# Shaping a helical minibinder against a cyanobacterial Lipo-like protein

The target is a Lipo-like protein from Cyanophyceae, or possibly one domain of it.

Target sequence: MNSASATVTGTVSYLQRIAMPPDATLEVRLLDVSRQDAPAEVLASETISFGGRQVPIPFALTYNPDKIQENHTYTVDARILVDGKLRFISDTVNQVITRDNPTTIEIIVKPVK

The binder is a helical miniprotein of 63 residues.

Starting design: SEEEERLARIDMLIELFMPRFKEALREYKAAVGEGDPAAAERARVKILWYRSQLLENFEKRAQ

Computed backbone of the complex, before any changes:
């Protein structure tokens, strides 16, 4: 069984009562953060327009499970942009896949100031 | 200018993540000193992730 495709799925929300315009975008990335001397490797990313929807916004990040190393650390981060400007970010770690971490998660993003 | 706005956002993110990175380092040292391997592992993951955010923004700033 060739399982060259697996997914990390979930939702992105925020706690503030703020509606997003339809052209706001959500950027979600699956990262390998294991290397201490280099920026994280992006294994998958997705850019989603709000398109009239409001949080929670579902996402699905497709990755190659054959490239997963069991002693590595994988995370998901998320950002919301309005007019190309960063307005919300994930400011806590969302660990996935290895070391008994899930592949379905709920991410809460926080406003940036 | 757009360049000034870009650098300000990068600097804001560094300012946001740097203290969290430092706190994760303190958490790790405390967990090791208490012999609490689960807490040490949670802190280690925070260190990796906050460091990755800082490195990304340092790289962007240098461009």
């Amino acid at each position: 069984m060739n399982s060259a495709s697996a997914t990390v799925t979930g939702t992105v929300s925020y706690l503030q009562r703020i509606a997003m315009p339809p052209d706001a975008t959500l950027e979600v990335r699956l990262l390998d953060v294991s290397r201490q001397d280099a920026p994280a490797e992006v294994l998958a990313s997705e850019t989603i327009s709000f398109g009239g929807r409001q949080v929670p916004i579902p996402f699905a990040l497709t990755y190659n499970p054959d490239k997963i190393q069991e002693n590595h650390t994988y995370t998901v981060d998320a950002r919301i942009l309005v007019d190309g400007k960063l307005r919300f970010i994930s400011d806590t770690v969302n660990q996935v896949i290895t070391r008994d971490n899930p592949t379905t998660i709920e991410i809460i993003v926080k406003p940036v100031k | 200018s757009e360049e000034e706005e870009r650098l300000a956002r990068i600097d804001m993110l560094i300012e946001l993540f740097m203290p969290r990175f430092k706190e994760a380092l303190r958490e790790y040292k405390a967990a090791v000193g208490e012999g609490d391997p689960a807490a040490a592992e949670r802190a280690r993951v925070k260190i990796l992730w906050y460091r990755s955010q800082l490195l990304e923004n340092f790289e962007k700033r240098a461009q």

The site spans several target strands and their neighboring loops. Its nonpolar residues include Val33, Ala38, Pro39, Leu86, Ile89, Val93 and Val112, interspersed with charged ones such as Arg29, Asp77, Arg79, Asp91 and Arg99. Two binder helices lie against this surface.

All structures and binding effects here come from computation, not experiment. Each mutant is built on and compared with the reference, the best design so far, which begins as the starting design. Mutations are always in the binder.

## Charged contacts and their neighbors

In the mutant combining Arg20 to Tyr with Glu56 to Trp, predicted recognition of the target is far poorer. Tyr20 still rests against the target's Asp91 and hydrogen bonds to it, but the salt bridge of Arg20 is gone. Trp56 lies against the target's Pro39 and Val42, giving up the salt bridges from Glu56 to Arg29 and Arg79. Lost charge pairing is a likely cause, though the two mutations cannot be separated here.

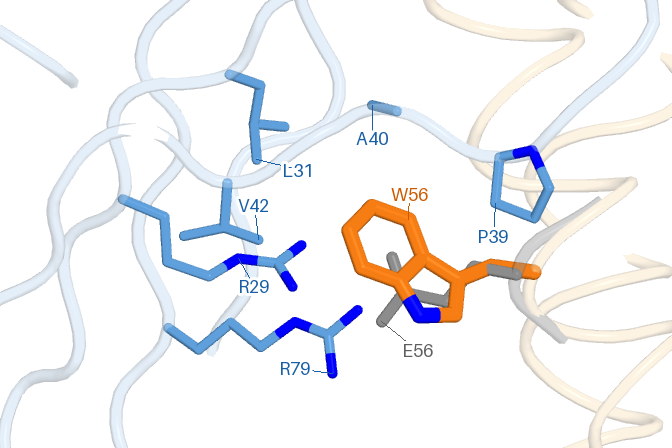
Glu56 to Trp, with the old side chain in gray, the new one in orange, and target residues including Arg29, Pro39, Val42 and Arg79 in blue. Here and below, any dashes link polar atoms that lie close in one sampled model; a bond that most other predictions lack is treated as absent in the text.

For modelled binding, Leu48 to Lys together with Tyr50 to His is very harmful. Leu48 sits against the target's Val33 and Thr73. Lys48 keeps the valine contact and hydrogen bonds to Thr73, but brings a positive charge near the target's Arg99. The shorter His50 only grazes the target's Asp91, whose backbone Tyr50 hydrogen bonds to. Either repulsion or the lost bond could be responsible.

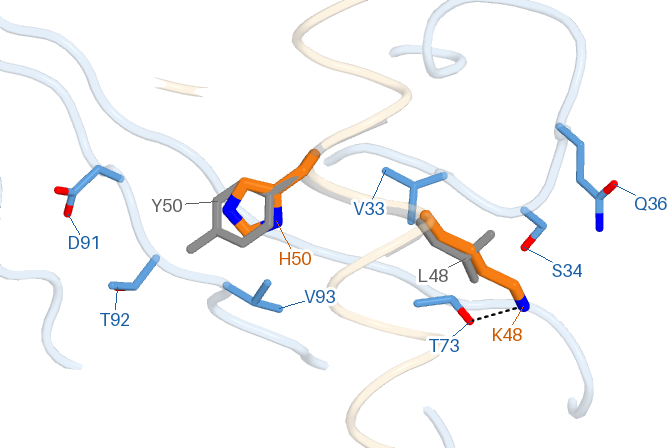
Leu48 to Lys and Tyr50 to His, with target residues including Val33, Thr73 and Asp91.

Glu41 to Tyr yields a binder predicted to be about equivalent to the reference. Glu41 forms a salt bridge with the target's Arg99, whereas Tyr41 leans on that arginine and hydrogen bonds to the target's Gln95. The new contacts may offset the lost bridge. The mutation is not kept.

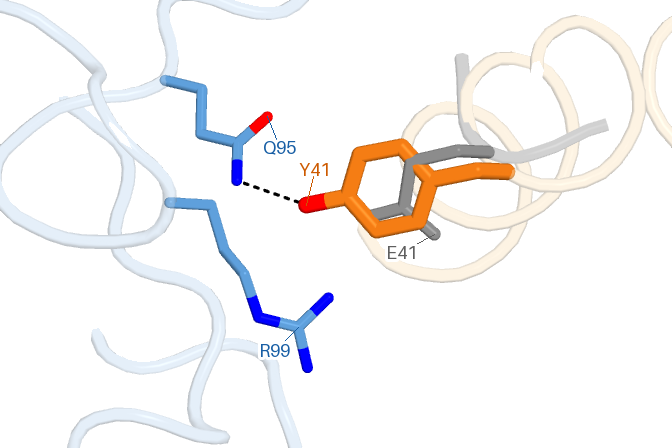
Glu41 to Tyr, with the target's Gln95 and Arg99.

## Nonpolar contacts around the site

With Glu5 to Trp and Leu55 to Asn, computed binding is greatly weakened. Trp5 settles against the target's Lys85, which Glu5 hardly reaches. Leu55 covers the target's Ala38 and Pro39, while the small, polar Asn55 merely brushes Gln36 and Ala38. Uncovering this nonpolar stretch of loop is a plausible cost, although the tryptophan may contribute.

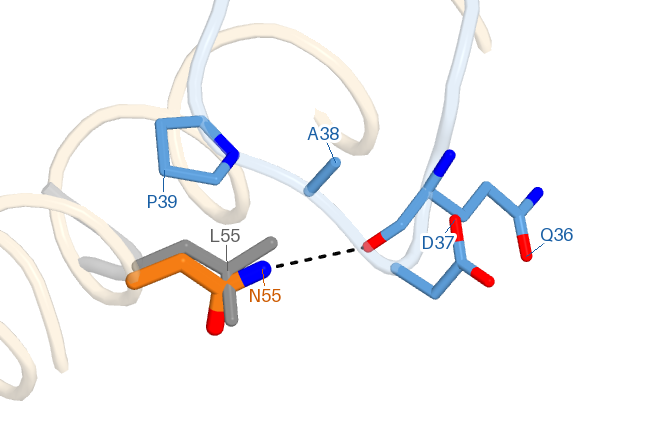
Leu55 to Asn, with the target loop from Gln36 to Pro39.

Phe17 to Arg lowers the predicted affinity. The phenyl ring lies against the target's Ile89 and Asp91, but the arginine makes only slight contact with Ile89 and forms no salt bridge with the aspartate. The position appears to need nonpolar surface, and a nearby opposite charge does not guarantee a pairing.

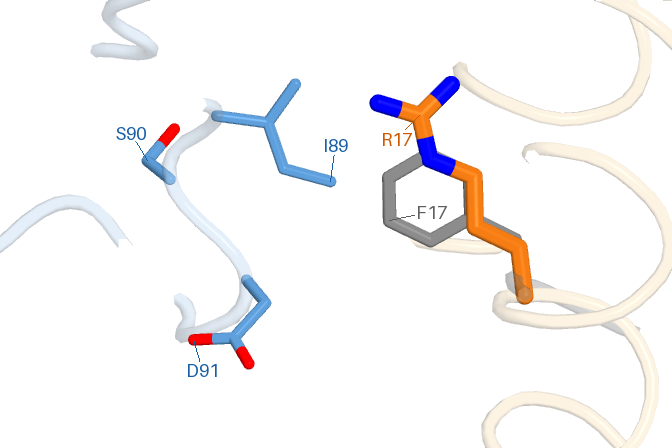
Phe17 to Arg, with the target's Ile89, Ser90 and Asp91.

The mutant carrying Met12 to Arg and Glu56 to Asp underperforms the reference in modelled binding. Arg12 retains the methionine's contact with the target's Val112 and adds contact with Lys113, including a hydrogen bond to its backbone. Asp56 keeps its negative charge but loses the bridges to the target's Arg29 and Arg79. Being one carbon shorter than glutamate, it probably cannot reach them, though Arg12 may share the blame.

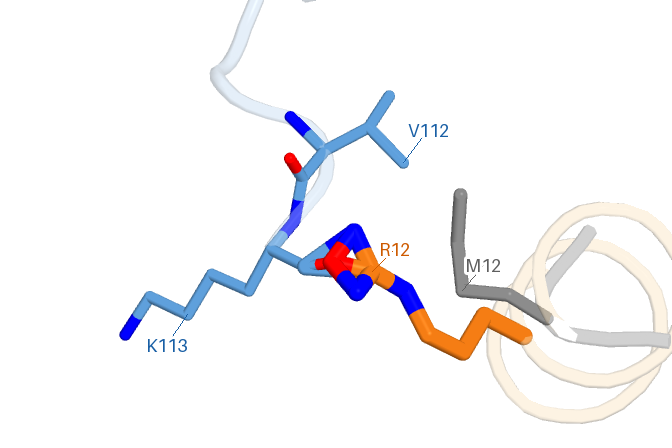
Met12 to Arg, with the target's Val112 and Lys113.

## The second helix across the strands and loops

In the mutant with Leu25 to Lys and Trp49 to Phe, predicted recognition of the target is better. Position 25 has no lasting target contact with either residue. Trp49 lies against the target's Thr75, Asp91, Thr92 and Val93, while Phe49 sits against Asp77 and Val93. The binder's Lys46 also gains contact with Val93, and its Gln53 hydrogen bonds to the target's Arg79.

The smaller ring may let the helix seat better, but an indirect effect of Lys25 cannot be excluded. Both mutations are carried into the new reference.

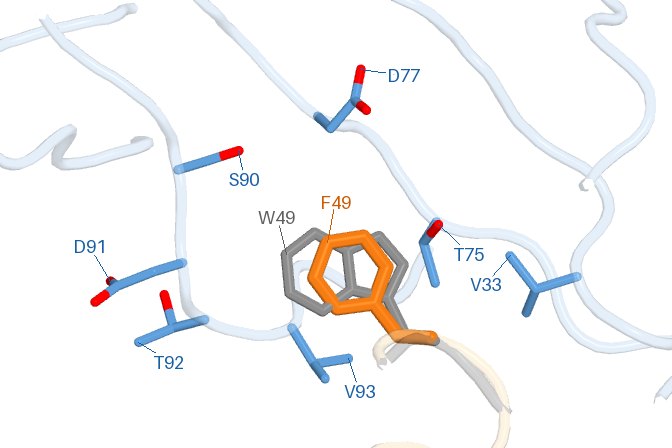
Trp49 to Phe, with target residues including Thr75, Asp77, Asp91, Thr92 and Val93.

For computed binding, Glu59 to Val is inconsequential. Glu59 rests against the target's Pro39, and valine scarcely reaches it. This contact near the end of the helix seems to contribute little, and the reference keeps Glu59.

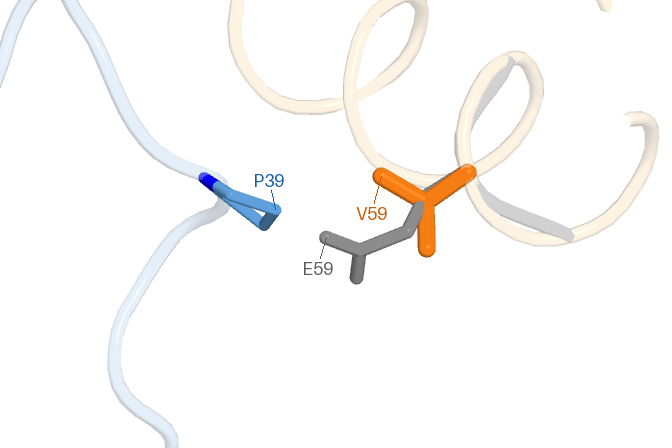
Glu59 to Val, with the target's Pro39.

Arg9 to Phe, applied with Val45 to Ala, yields a far looser binder in the prediction. Position 9 trades contact with the target's Leu86 for Val112. Val45 fits against the target's Thr73 and Gln95, but alanine only skims these and Val93. Removing the valine's branches probably leaves the interface underfilled, though Phe9 may also cost something.

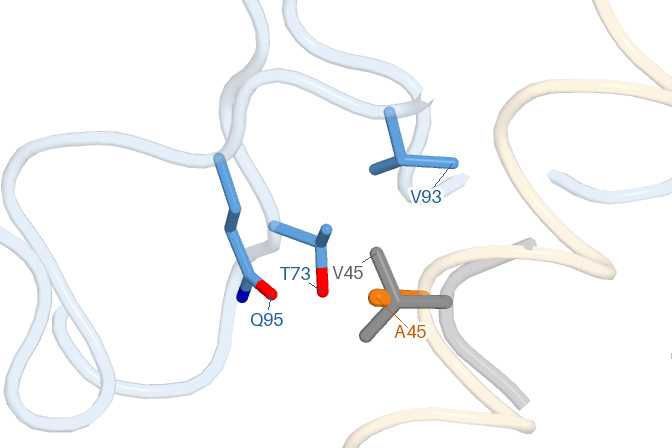
Val45 to Ala, with the target's Thr73, Val93 and Gln95.

With Met12 to Lys and Phe49 to Leu, modelled binding is weakened. Lys12 behaves like the earlier arginine, touching the target's Val112 and Lys113 and hydrogen bonding to the latter's backbone. Leu49 keeps contact with the target's Val93 but loses Asp77. A flat ring may fill this space better than leucine does, or a positive charge beside Lys113 may be unwelcome.

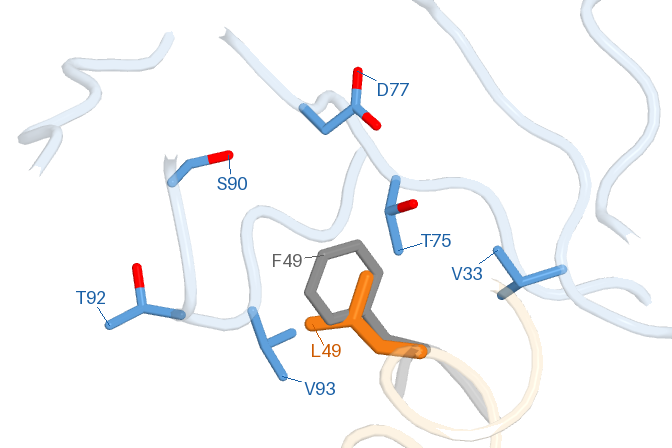
Phe49 to Leu, with target residues including Asp77 and Val93.

Met12 to Glu plus Leu55 to Lys brings the predicted affinity down. Glu12 still touches the target's Val112. Leu55 in the reference spans the target's Asp37, Ala38 and Pro39, whereas Lys55 contacts only Ala38, and the hydrogen bond from the binder's Gln53 to Arg79 disappears. As with Asn55, poorer coverage of the loop fits the outcome, but neither substitution is tested alone.

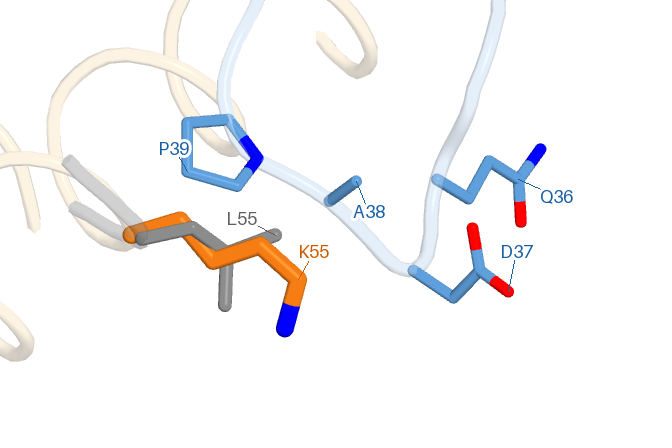
Leu55 to Lys, with the target's Gln36, Asp37, Ala38 and Pro39.

The mutant carrying Glu56 to Ala falls short of the reference in computed binding. Alanine touches the target's Pro39 but cannot replace the salt bridge to Arg29, and the binder's Gln53 again loses its bond to Arg79. This single mutation shows that position 56 matters in the model. Together with Trp56 and Asp56, it suggests a need for both negative charge and reach.

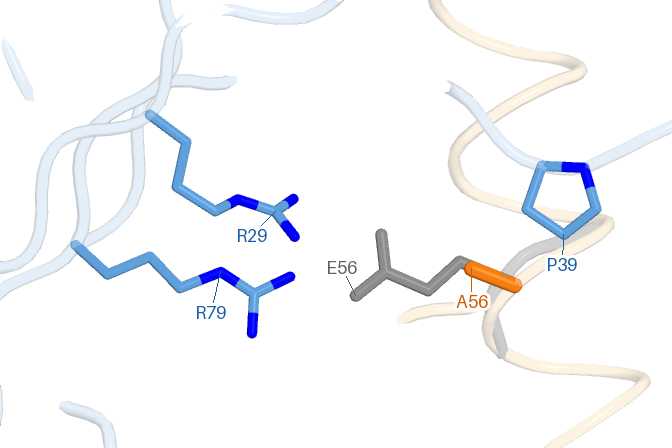
Glu56 to Ala, with the target's Arg29, Pro39 and Arg79.

## The first helix beside the target's Leu86

In the Arg9 to Glu mutant, predicted recognition of the target is better. Both side chains lie against the target's Leu86, and no new salt bridge appears, so the contacts do not explain the gain. One possibility is electrostatic, since Leu86 is flanked by the positively charged Lys85 and Arg87. Glu9 is carried into the new reference.

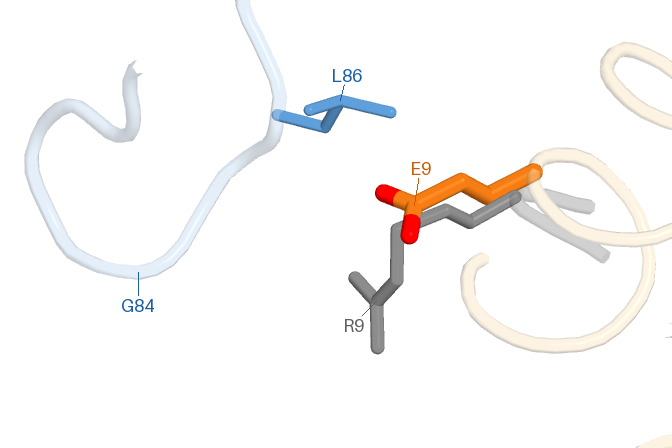
Arg9 to Glu, with the target's Gly84 and Leu86.

For modelled binding, Glu9 to Gln makes little difference. Glutamine has nearly the same shape and keeps the contact with the target's Leu86. Negative charge therefore seems unnecessary, and the preceding gain may owe more to removing arginine's charge or length. The reference keeps Glu9.

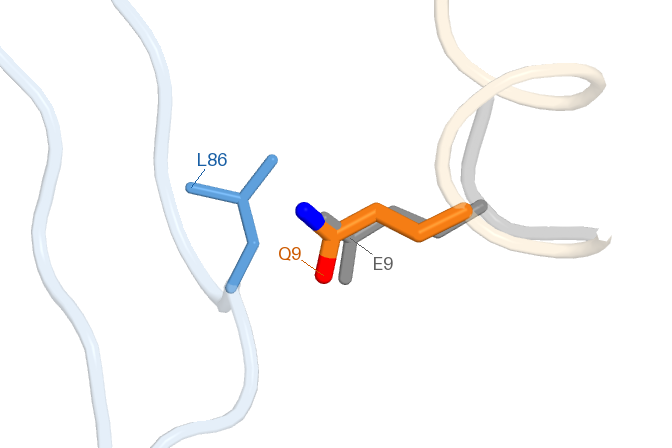
Glu9 to Gln, with the target's Leu86.

Glu9 to Phe yields a binder predicted to be looser than the reference. The ring keeps contact with the target's Leu86 and adds Val112, while the binder's Leu13 gains contact with Ile89. These added contacts do not account for the decline. Since neutral glutamine is tolerated, the ring's bulk or nonpolar character is a likelier cause than the lost charge.

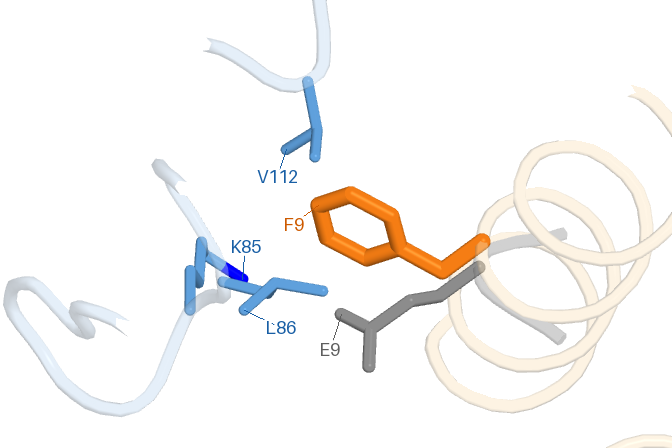
Glu9 to Phe, with the target's Lys85, Leu86 and Val112.

## The second helix near the target's Asp77

With Gln53 to Phe and Glu59 to Tyr, computed binding is weakened. Phe53 lies against the target's Ile89 but gives up the glutamine's hydrogen bond to Asp77. Tyr59 loses the contact with the target's Pro39 and finds no stable replacement. Because Val59 nearly loses that contact at no evident cost, suspicion falls mainly on Phe53, although this mutant does not isolate it.

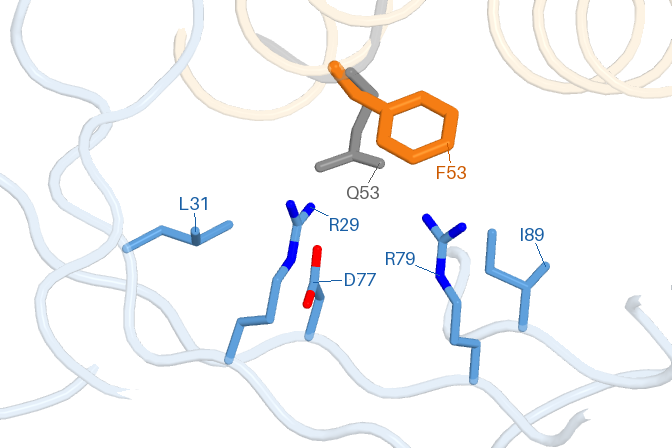
Gln53 to Phe, with target residues including Asp77, Arg79 and Ile89.

## The whole interface

The best design overall carries Arg9 to Glu, Leu25 to Lys and Trp49 to Phe. It is predicted to bind far better than the starting design, and its interface is modelled with confidence.

Final design: SEEEERLAEIDMLIELFMPRFKEAKREYKAAVGEGDPAAAERARVKILFYRSQLLENFEKRAQ

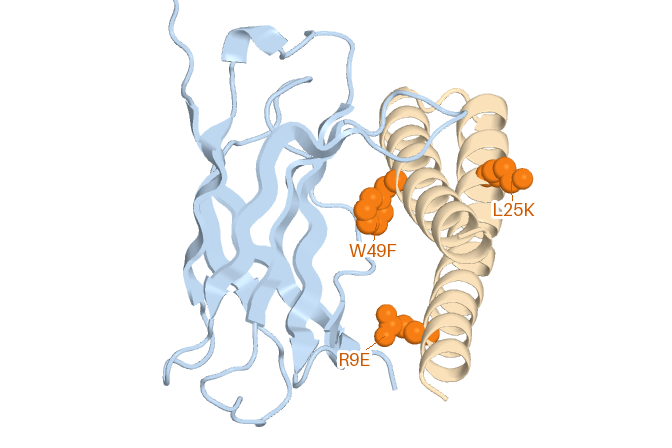
The final complex, with the target in pale blue, the binder in pale orange, and side chains that differ from the start as orange spheres.

The predictions favor a binder that covers the target's nonpolar patches with closely fitting side chains. The clearest case is Phe17 against the target's Ile89. Paired mutations suggest the same for the binder's Val45 against Thr73 and Gln95, Leu48 against Val33, Phe49 against Val93, and Leu55 against Ala38 and Pro39. At position 49, the preferred design has a single aromatic ring.

Among polar contacts, the predictions most clearly favor a long acidic side chain at position 56, reaching the target's Arg29. With less certainty, they support keeping the binder's Arg20 and Tyr50 at Asp91, and its Gln53 at Asp77. Position 9, beside the target's Leu86, does best with glutamate or glutamine. Positions 41 and 59 tolerate tyrosine and valine, respectively, while the role of Met12 is unresolved because it is never changed alone.

The changes to avoid, on these predictions, are shrinking the well-fitted nonpolar residues or making them polar, shortening or neutralizing Glu56, and placing arginine or phenylalanine at position 9. Against this target, an added contact is not in itself a sign of tighter predicted binding.